Mutating a minibinder against a Thermofilum winged helix protein

The starting design is a 69-residue minibinder, two helices joined by a loop, that lies across a mostly helical face of its target, a winged helix DNA-binding domain-containing protein from Thermofilum.

Starting design: QKKKERKKKIEELKEGIKEDYEKFPKLIEQPKFPDDPEERIELAYEIAKIANKIFKNFIKFIKELIKLQ

Target: MHKTNDVAYLLRNLNSELFNSKRFMIVSLLYIFGKMKLSELRKILDLSWGDLDTHIKKLVEQGYVELWKEPGEKKVLETVAYLTEKGRQEYEKLYDVLRAISSQIETK

Computed backbone of the complex, before any changes:
């Protein structure tokens, strides 16, 4: 009874916008680098601009990512993605959830 | 038995996921991230590969947990 919260929490995370392969990869990259240009993300993940835009918009809607315009090499503004504190905390929670659920499964 | 094999599979997936997640802090702890653009892109690609592996194994882990219930 008391441990159903961990399973429910995991199922809730599976429904979050973070639980998509490309979005998880995006957030993982931002977790390590802090920020990345959208052009870098598109190239590394081999996405179309439309697909990248869709994933980024969902992450922004959830408050996991923020976008800023910054000058690039040729003084042209480029869009840069940043991981928010909320995004960092949600990413780190995935590890904690896995650990908690594993402790609920008793081996002989 | 099937239940014992499933528990072993779950533990293997958990340990693999934990090992992969622990690689990220080691990458940050290196003295400097690469300054060279090509090295930076190669590091980013490696991180993306690890993240994809974590995601795939996490999904497998959930599926095995559901089957154990």
């Amino acid at each position: 009874m008391h441990k159903t919260n961990d399973v429910a929490y995991l199922l809730r995370n599976l429904n979050s916008e973070l639980f998509n392969s490309k979005r998880f990869m995006i957030v993982s990259l931002l977790y390590i680098f802090g920020k990345m240009k959208l052009s870098e993300l598109r190239k590394i993940l081999d996405l179309s601009w439309g697909d990248l835009d869709t994933h980024i918009k969902k992450l922004v809607e959830q408050g996991y990512v923020e976008l800023w315009k910054e000058p690039g090499e040729k003084k042209v503004l480029e869009t840069v993605a940043y991981l928010t504190e909320k995004g960092r905390q949600e990413y780190e929670k995935l590890y904690d959830v896995l650990r908690a659920i594993s402790s609920q499964i008793e081996t002989k | 038995q099937k239940k014992k094999e499933r528990k072993k599979k779950i533990e293997e997936l958990k340990e693999g996921i934990k090992e992969d997640y622990e690689k990220f802090p080691k990458l940050i702890e290196q003295p400097k991230f690469p300054d060279d653009p090509e090295e930076r892109i190669e590091l980013a690609y490696e991180i993306a590969k690890i993240a994809n592996k974590i995601f795939k194994n996490f999904i497998k882990f959930i599926k095995e947990l559901i089957k154990l219930q």

The binder's first helix runs past target S102, L98 and Y95 toward I32, which the loop also touches. The second helix returns from target F33 and I44, across M25, F24 and F19, to I101 and I105. All structures and effects here come from computational prediction of the interface, and none is measured. Each candidate is made from, and compared with, the best design so far, called the parent.

1. In the binder's first helix, I10 grazes target I105, and Y21 rests on target Y95 and L98. Does I10->V + Y21->F leave predicted binding intact? Result: Yes, essentially untouched, and the parent stays. The phenylalanine keeps both neighbors and adds target R99, while the valine makes no steady contact. In this setting, the ring at 21 seems able to serve without its hydroxyl.

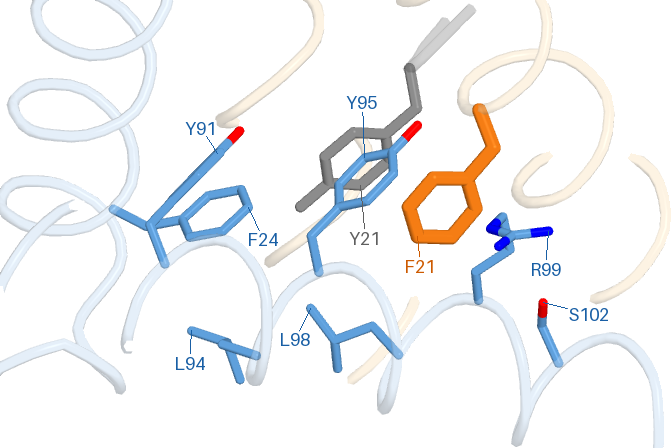
Y21->F near target Y95, L98 and R99, with the old side chain in gray, the new one in orange and target residues in blue. Dashes in these pictures mark polar contacts in a single prediction; some don't hold up in repeat predictions, and the text doesn't count them.

2. In the second helix, binder A44 touches target F33 and I44, and binder F55 covers target F19, N20, S21 and F24. What is A44->Y + F55->I likely to do to binding? Result: Likely nothing, by the prediction, so neither mutation is kept. The tyrosine also reaches target M36, the isoleucine gives up target N20, and binder N52 loses its hydrogen bond to target S21. Both mutations may be tolerated, or a gain may offset a loss.

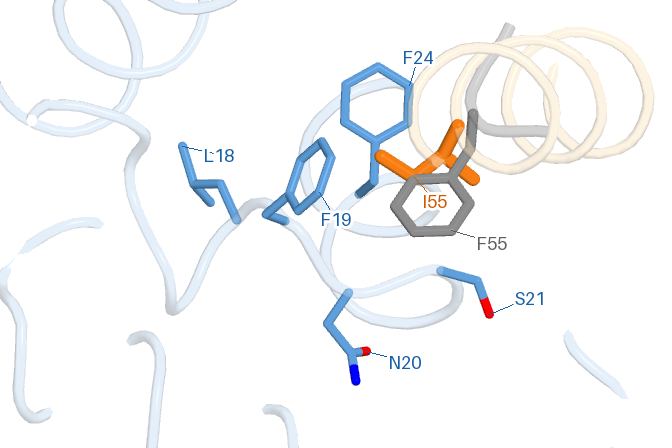
F55->I beside target F19, N20, S21 and F24.

3. Binder A44 offers only a methyl group to target F33 and I44. Is A44->M alone a predicted upgrade? Result: No, more of a sidegrade, and the parent stands. Methionine extends to target M36, while binder R40 leaves target F33 and the first helix trades some contacts for others. There appears to be room for a longer side chain here, with little reward for filling it.

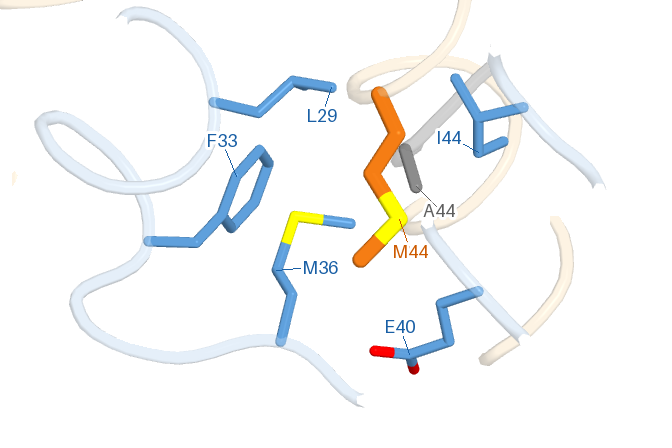
A44->M among target F33, M36 and I44.

4. Binder K18, in the first helix, has no steady partner, while binder A51, midway along the second, sits against target F24 and M25. Does K18->E + A51->H compromise predicted binding relative to the parent? Result: Yes, severely, and the pair is dropped. The binder cannot be placed with confidence, so there are no new contacts to read. A histidine ring may not fit where alanine did, though the charge reversal at 18 could also contribute.

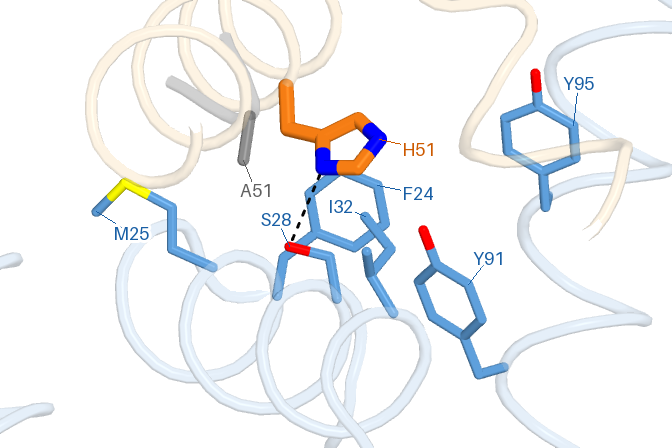
A51->H next to target F24, M25 and S28.

5. Binder A51 faces target F24 and M25, and binder L68, near the chain's end, makes no lasting contact. Where is the A51->P + L68->A candidate predicted to land relative to the parent? Result: Far below it, and no reliable complex emerges. Proline lacks the backbone hydrogen that a helix uses for bonding, so it plausibly distorts the second helix just where that helix crosses the target.

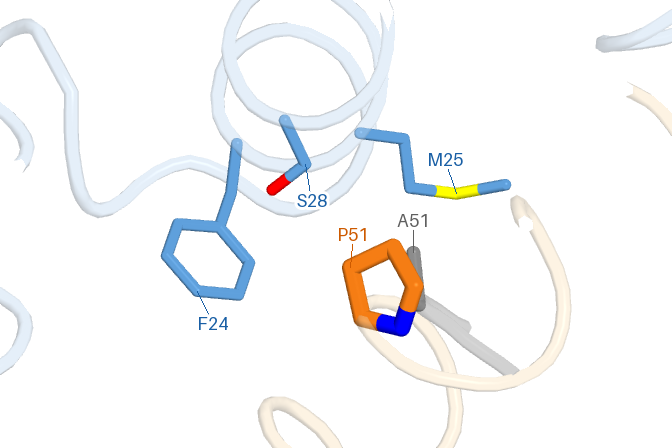
A51->P with target F24, M25 and S28.

6. Binder I17, in the first helix, touches target L98, and binder R40, early in the second, leans on target F33. How does I17->L + R40->I stack up against the parent on predicted binding? Result: Far ahead, and it becomes the parent. The new isoleucine stays on target F33, while the leucine only brushes target S102. Binder Y21 gains hydrogen bonds from its own backbone to target Y95 and to the backbone of target L98, and binder I10 reaches target T107, although binder N52 loses its bond to target S21. A compact nonpolar side chain may suit the aromatic ring better than arginine, and the change at 17 may let the first helix resettle. Neither mutation can be credited alone.

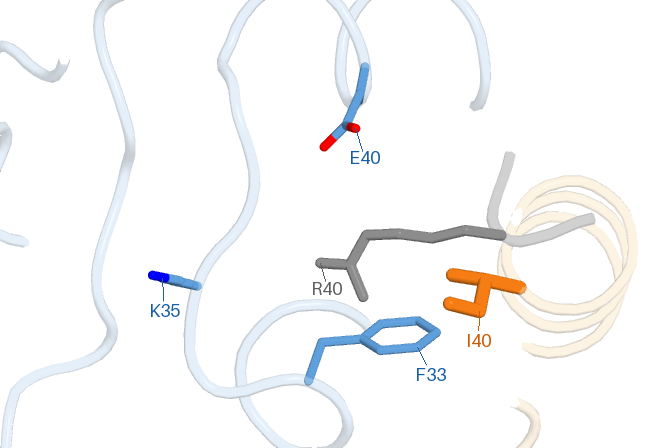
R40->I near target F33, K35 and E40.

7. In the new parent, binder F55 lies over target F19, N20 and S21. Does F55->K leave predicted binding intact? Result: No, it greatly impairs it, and phenylalanine stays. Lysine still reaches target F19 and S21, but the salt bridge from binder E22 to target R99 disappears, as does the packing of binder I54 on target Y95 and binder F58 on target L11. A flexible, charged chain is probably a poor cover for this partly aromatic patch, where nonpolar isoleucine is tolerated in candidate 2.

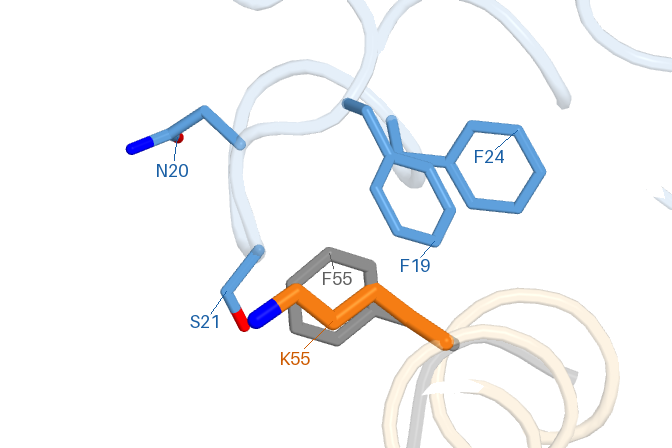
F55->K beside target F19, N20, S21 and F24.

8. Binder F24, in the first helix, spans target S28 and Y95, and binder I40 meets target F33. What is F24->T + I40->L expected to do to binding? Result: Likely diminish it greatly, so the parent stays. Threonine touches and hydrogen-bonds to target Y95 but no longer reaches S28, and binder E22 loses its salt bridge. Leucine keeps the contact with target F33, which makes the missing ring at 24 the likelier cause. The new hydrogen bond does not appear to compensate.

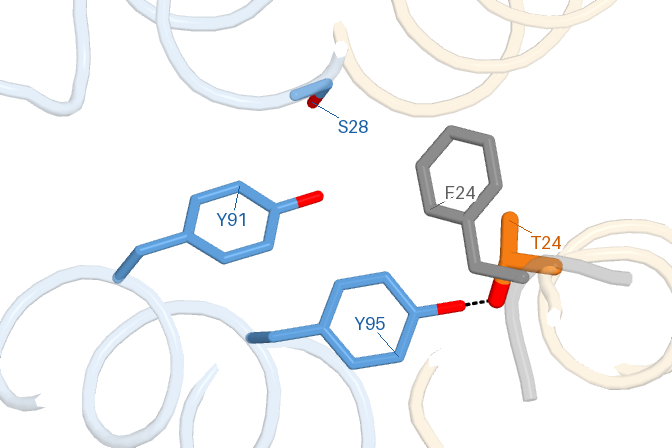
F24->T among target S28, Y91 and Y95.

9. Binder K7, early in the first helix, touches target T107, and binder A51 still abuts target F24 and M25. Is K7->R + A51->N a predicted upgrade? Result: No, a steep downgrade, with no trustworthy placement of the binder. Lysine to arginine preserves charge, so suspicion falls on the asparagine. Together with candidates 4 and 5, this suggests that 51 needs a small, helix-friendly residue, although each of these carries a second mutation.

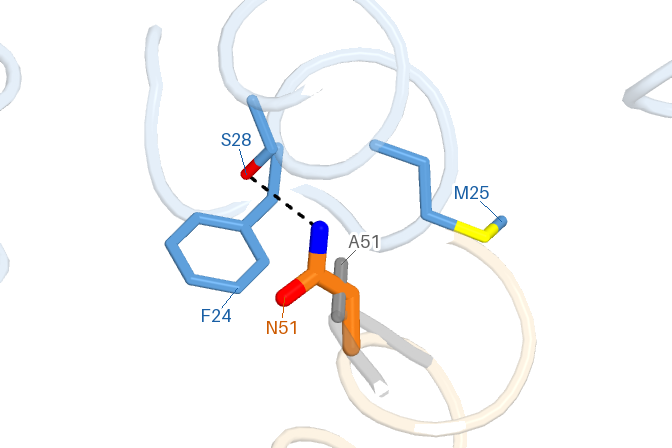
A51->N facing target F24, M25 and S28.

10. Binder L17 skims target S102, and binder I28, late in the first helix, contacts target Y31 and I32. Does L17->F + I28->V compromise predicted binding relative to the parent? Result: Yes, badly. The modelled arrangement is too uncertain for contacts to explain why. Extra bulk at 17 could crowd the binder's helices, or the shorter valine could loosen the packing at 28.

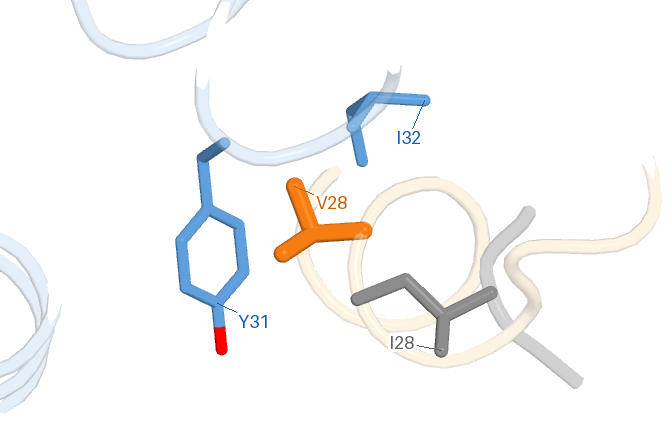
I28->V, overlaid on the parent's pose, with target Y31 and I32.

11. Binder I47, in the second helix, nestles among target S28, L29, I32 and F33. Where does the I47->V candidate land relative to the parent in predicted binding? Result: Above it, and it becomes the parent. Valine keeps the same neighbors with one carbon fewer, and binder F24 regains a contact with target I32 that it lost in candidate 6. The site is probably tight, so a smaller branched side chain lets the surrounding residues settle.

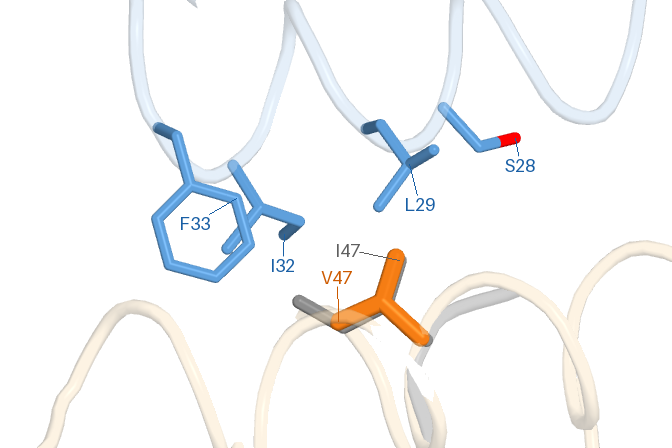
I47->V among target S28, L29, I32 and F33.

12. Binder L17 makes only glancing contact with target S102, while binder A44 touches target F33 and I44. How does L17->N + A44->I stack up against the parent on predicted binding? Result: Far behind it. Asparagine likewise grazes target S102, the new isoleucine adds target M36, and binder V47 loses target S28. These small shifts hardly explain the drop. Since tyrosine and methionine are tolerated at 44, the cause may be a polar residue at 17 unsettling the binder's fold, or isoleucine's branching close to the backbone.

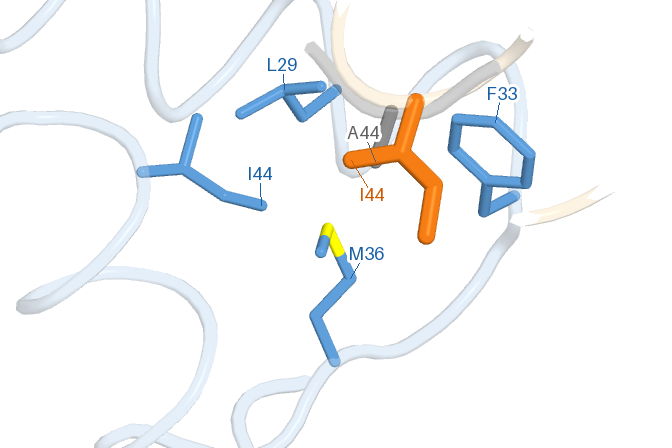
A44->I near target L29, F33, M36 and I44.

13. Binder I10 rests on target T107, and binder K14, a turn along the first helix, hydrogen-bonds to the backbone of target I105. Does I10->V + K14->L leave predicted binding intact? Result: No, it impairs it heavily. Leucine packs against target L98, I101 and S102 but cannot make lysine's bond, and valine only brushes target I105. Binder Y21 loses its hydrogen bonds to target Y95 and L98, and binder E15 comes near the like-charged target E106. The helix seems to shift, gaining nonpolar contact at the expense of polar anchors.

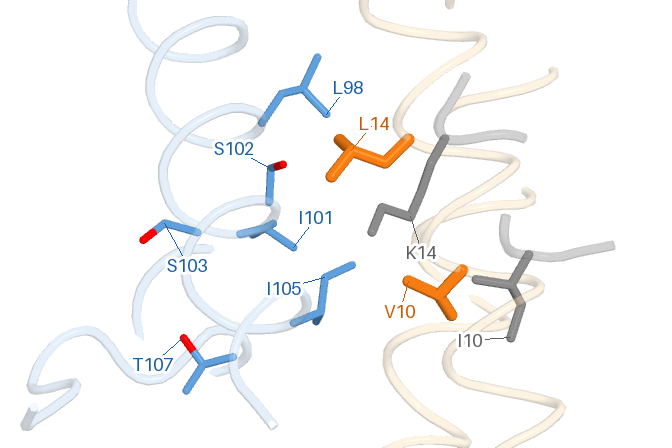
K14->L and I10->V with target L98, I101, S102, I105 and T107.

14. Binder F24 now contacts target S28, I32 and Y95. What is F24->R likely to do to binding? Result: Diminish it sharply, by the prediction, so the ring stays. Arginine lies against target Y31, Y91 and Y95 and leaves S28 and I32, while binder F55 loses target F24. As with threonine, contact with Y95 seems insufficient without a broad nonpolar face that also reaches target S28.

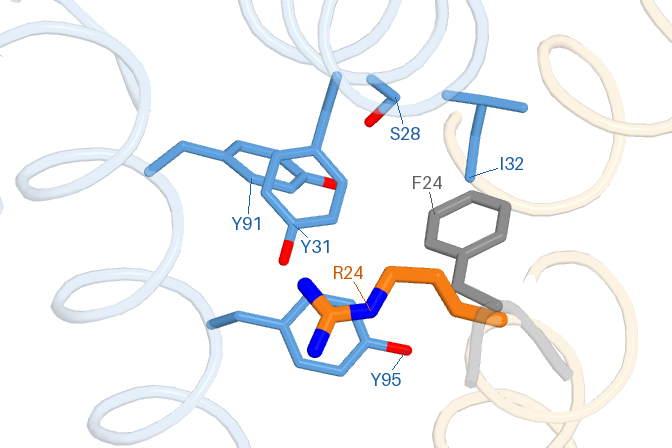
F24->R among target S28, Y31, I32, Y91 and Y95.

15. Binder F58, in the second helix, sits among target L11, F19, L98 and I101. Is F58->Y a predicted upgrade? Result: No, a large downgrade. Tyrosine trades target L11 for L14, L94 and V97, and binder K7 and I10 lose their hold on the target's tail. Although the ring has more neighbors, burying a hydroxyl among nonpolar side chains probably costs more than the added packing returns.

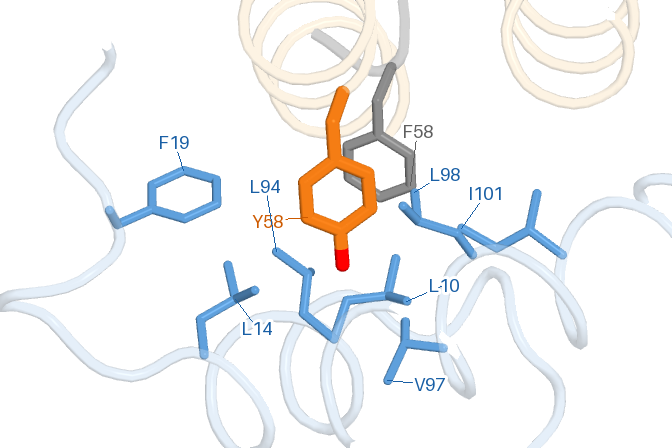
F58->Y surrounded by target L14, F19, L94, V97, L98 and I101.

16. Binder I10 touches target T107, and F33 in the binder's loop lies against target I32 and F33. Does I10->V + F33->V compromise predicted binding relative to the parent? Result: Yes, by a wide margin. Binder V10 keeps its partner, but V33 retains only target F33. Binder F24 also loses target I32, and binder F55 loses target F24. Uncovering target I32 is a plausible cause, though the mutation at 10 may share the blame.

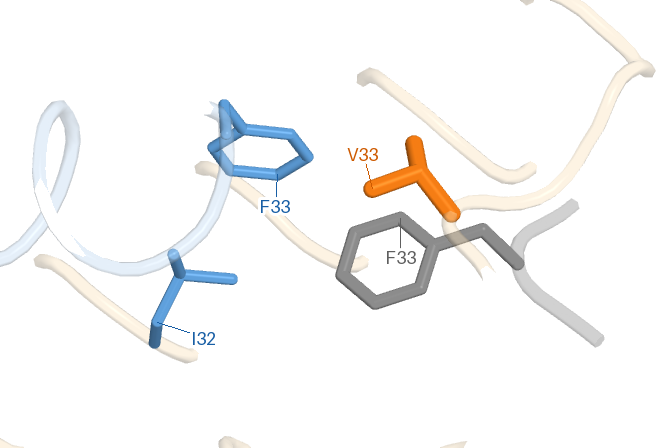
Binder F33->V beside target I32 and F33.

17. Toward opposite ends of the second helix, binder A44 meets target F33 and I44, and binder L65 meets target I105. Where is the A44->M + L65->W candidate predicted to land relative to the parent? Result: Above it, and both mutations pass into the new parent. Methionine again adds target M36, while tryptophan bridges target V7 and I105. Because A44->M alone is neutral in candidate 3, the broad tryptophan ring is the likelier source of the gain, but that comparison rests on an earlier parent.

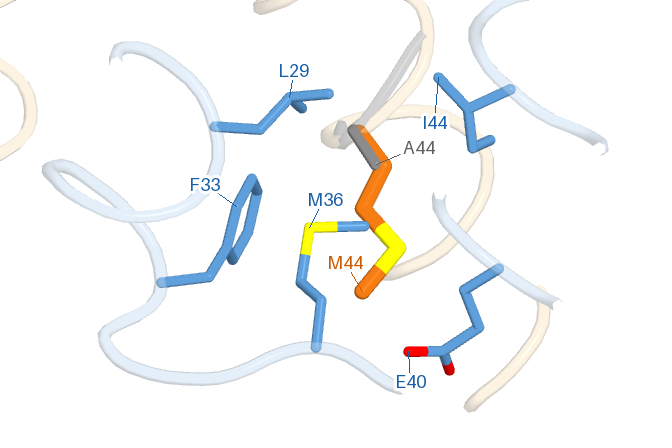
A44->M with target L29, F33, M36 and I44.

18. Binder P25, in the first helix, lightly touches target Y95 and R99. How does P25->G stack up against the parent on predicted binding? Result: Roughly level, and the parent is retained. Glycine still grazes target Y95. Binder E22 loses its salt bridge to target R99 and binder I54 leaves target Y95, while binder K14 gains a hydrogen bond to the backbone of target S103. The same losses occur in candidates 7 and 8, so they are unlikely to explain those declines by themselves.

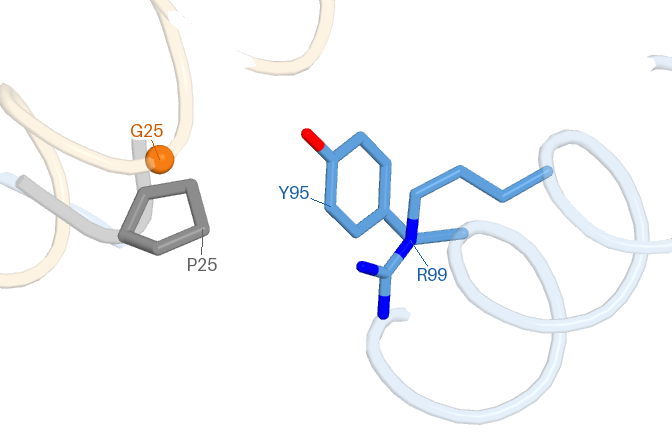
P25->G near target Y95 and R99.

The best design overall is candidate 17, which carries I17->L + R40->I + A44->M + I47->V + L65->W. Its predicted binding is far better than the starting design's, and its interface is modelled with confidence.

Final design: QKKKERKKKIEELKEGLKEDYEKFPKLIEQPKFPDDPEEIIELMYEVAKIANKIFKNFIKFIKEWIKLQ

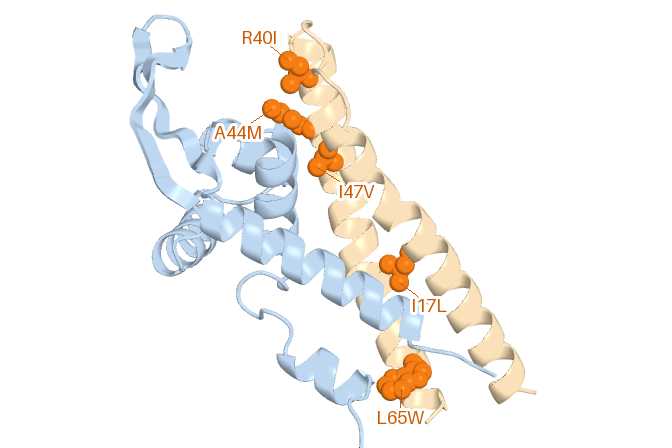
The whole final complex, with the target in pale blue, the binder in pale orange and side chains that differ from the start as orange spheres.

For this target, the predictions favor a long nonpolar face with side chains sized to each site. Phenylalanines carry much of it: binder F24 on target S28, I32 and Y95, binder F55 on target F19 through S21 and F24, binder F58 among target L11, F19, L98 and I101, and probably binder F33 on target I32 and F33. Between them, smaller residues fare best, with valine at binder 47 and apparently alanine at 51. Toward the ends there is more room, as binder 44 accepts methionine and 65 accepts a tryptophan that spans target V7 and I105. Leucine at binder 17 and isoleucine at 40 are favored as a pair, and the best design has hydrogen bonds from binder K14 and Y21 to the target's backbone.

The predictions argue against charge at binder 24 or 55 and against even an added hydroxyl at 58. Less certainly, because the evidence comes from paired mutations, they disfavor shrinking the rings at binder 24 or 33, placing a larger residue or proline at 51, putting asparagine or phenylalanine at 17, and trading the lysine at 14 for leucine.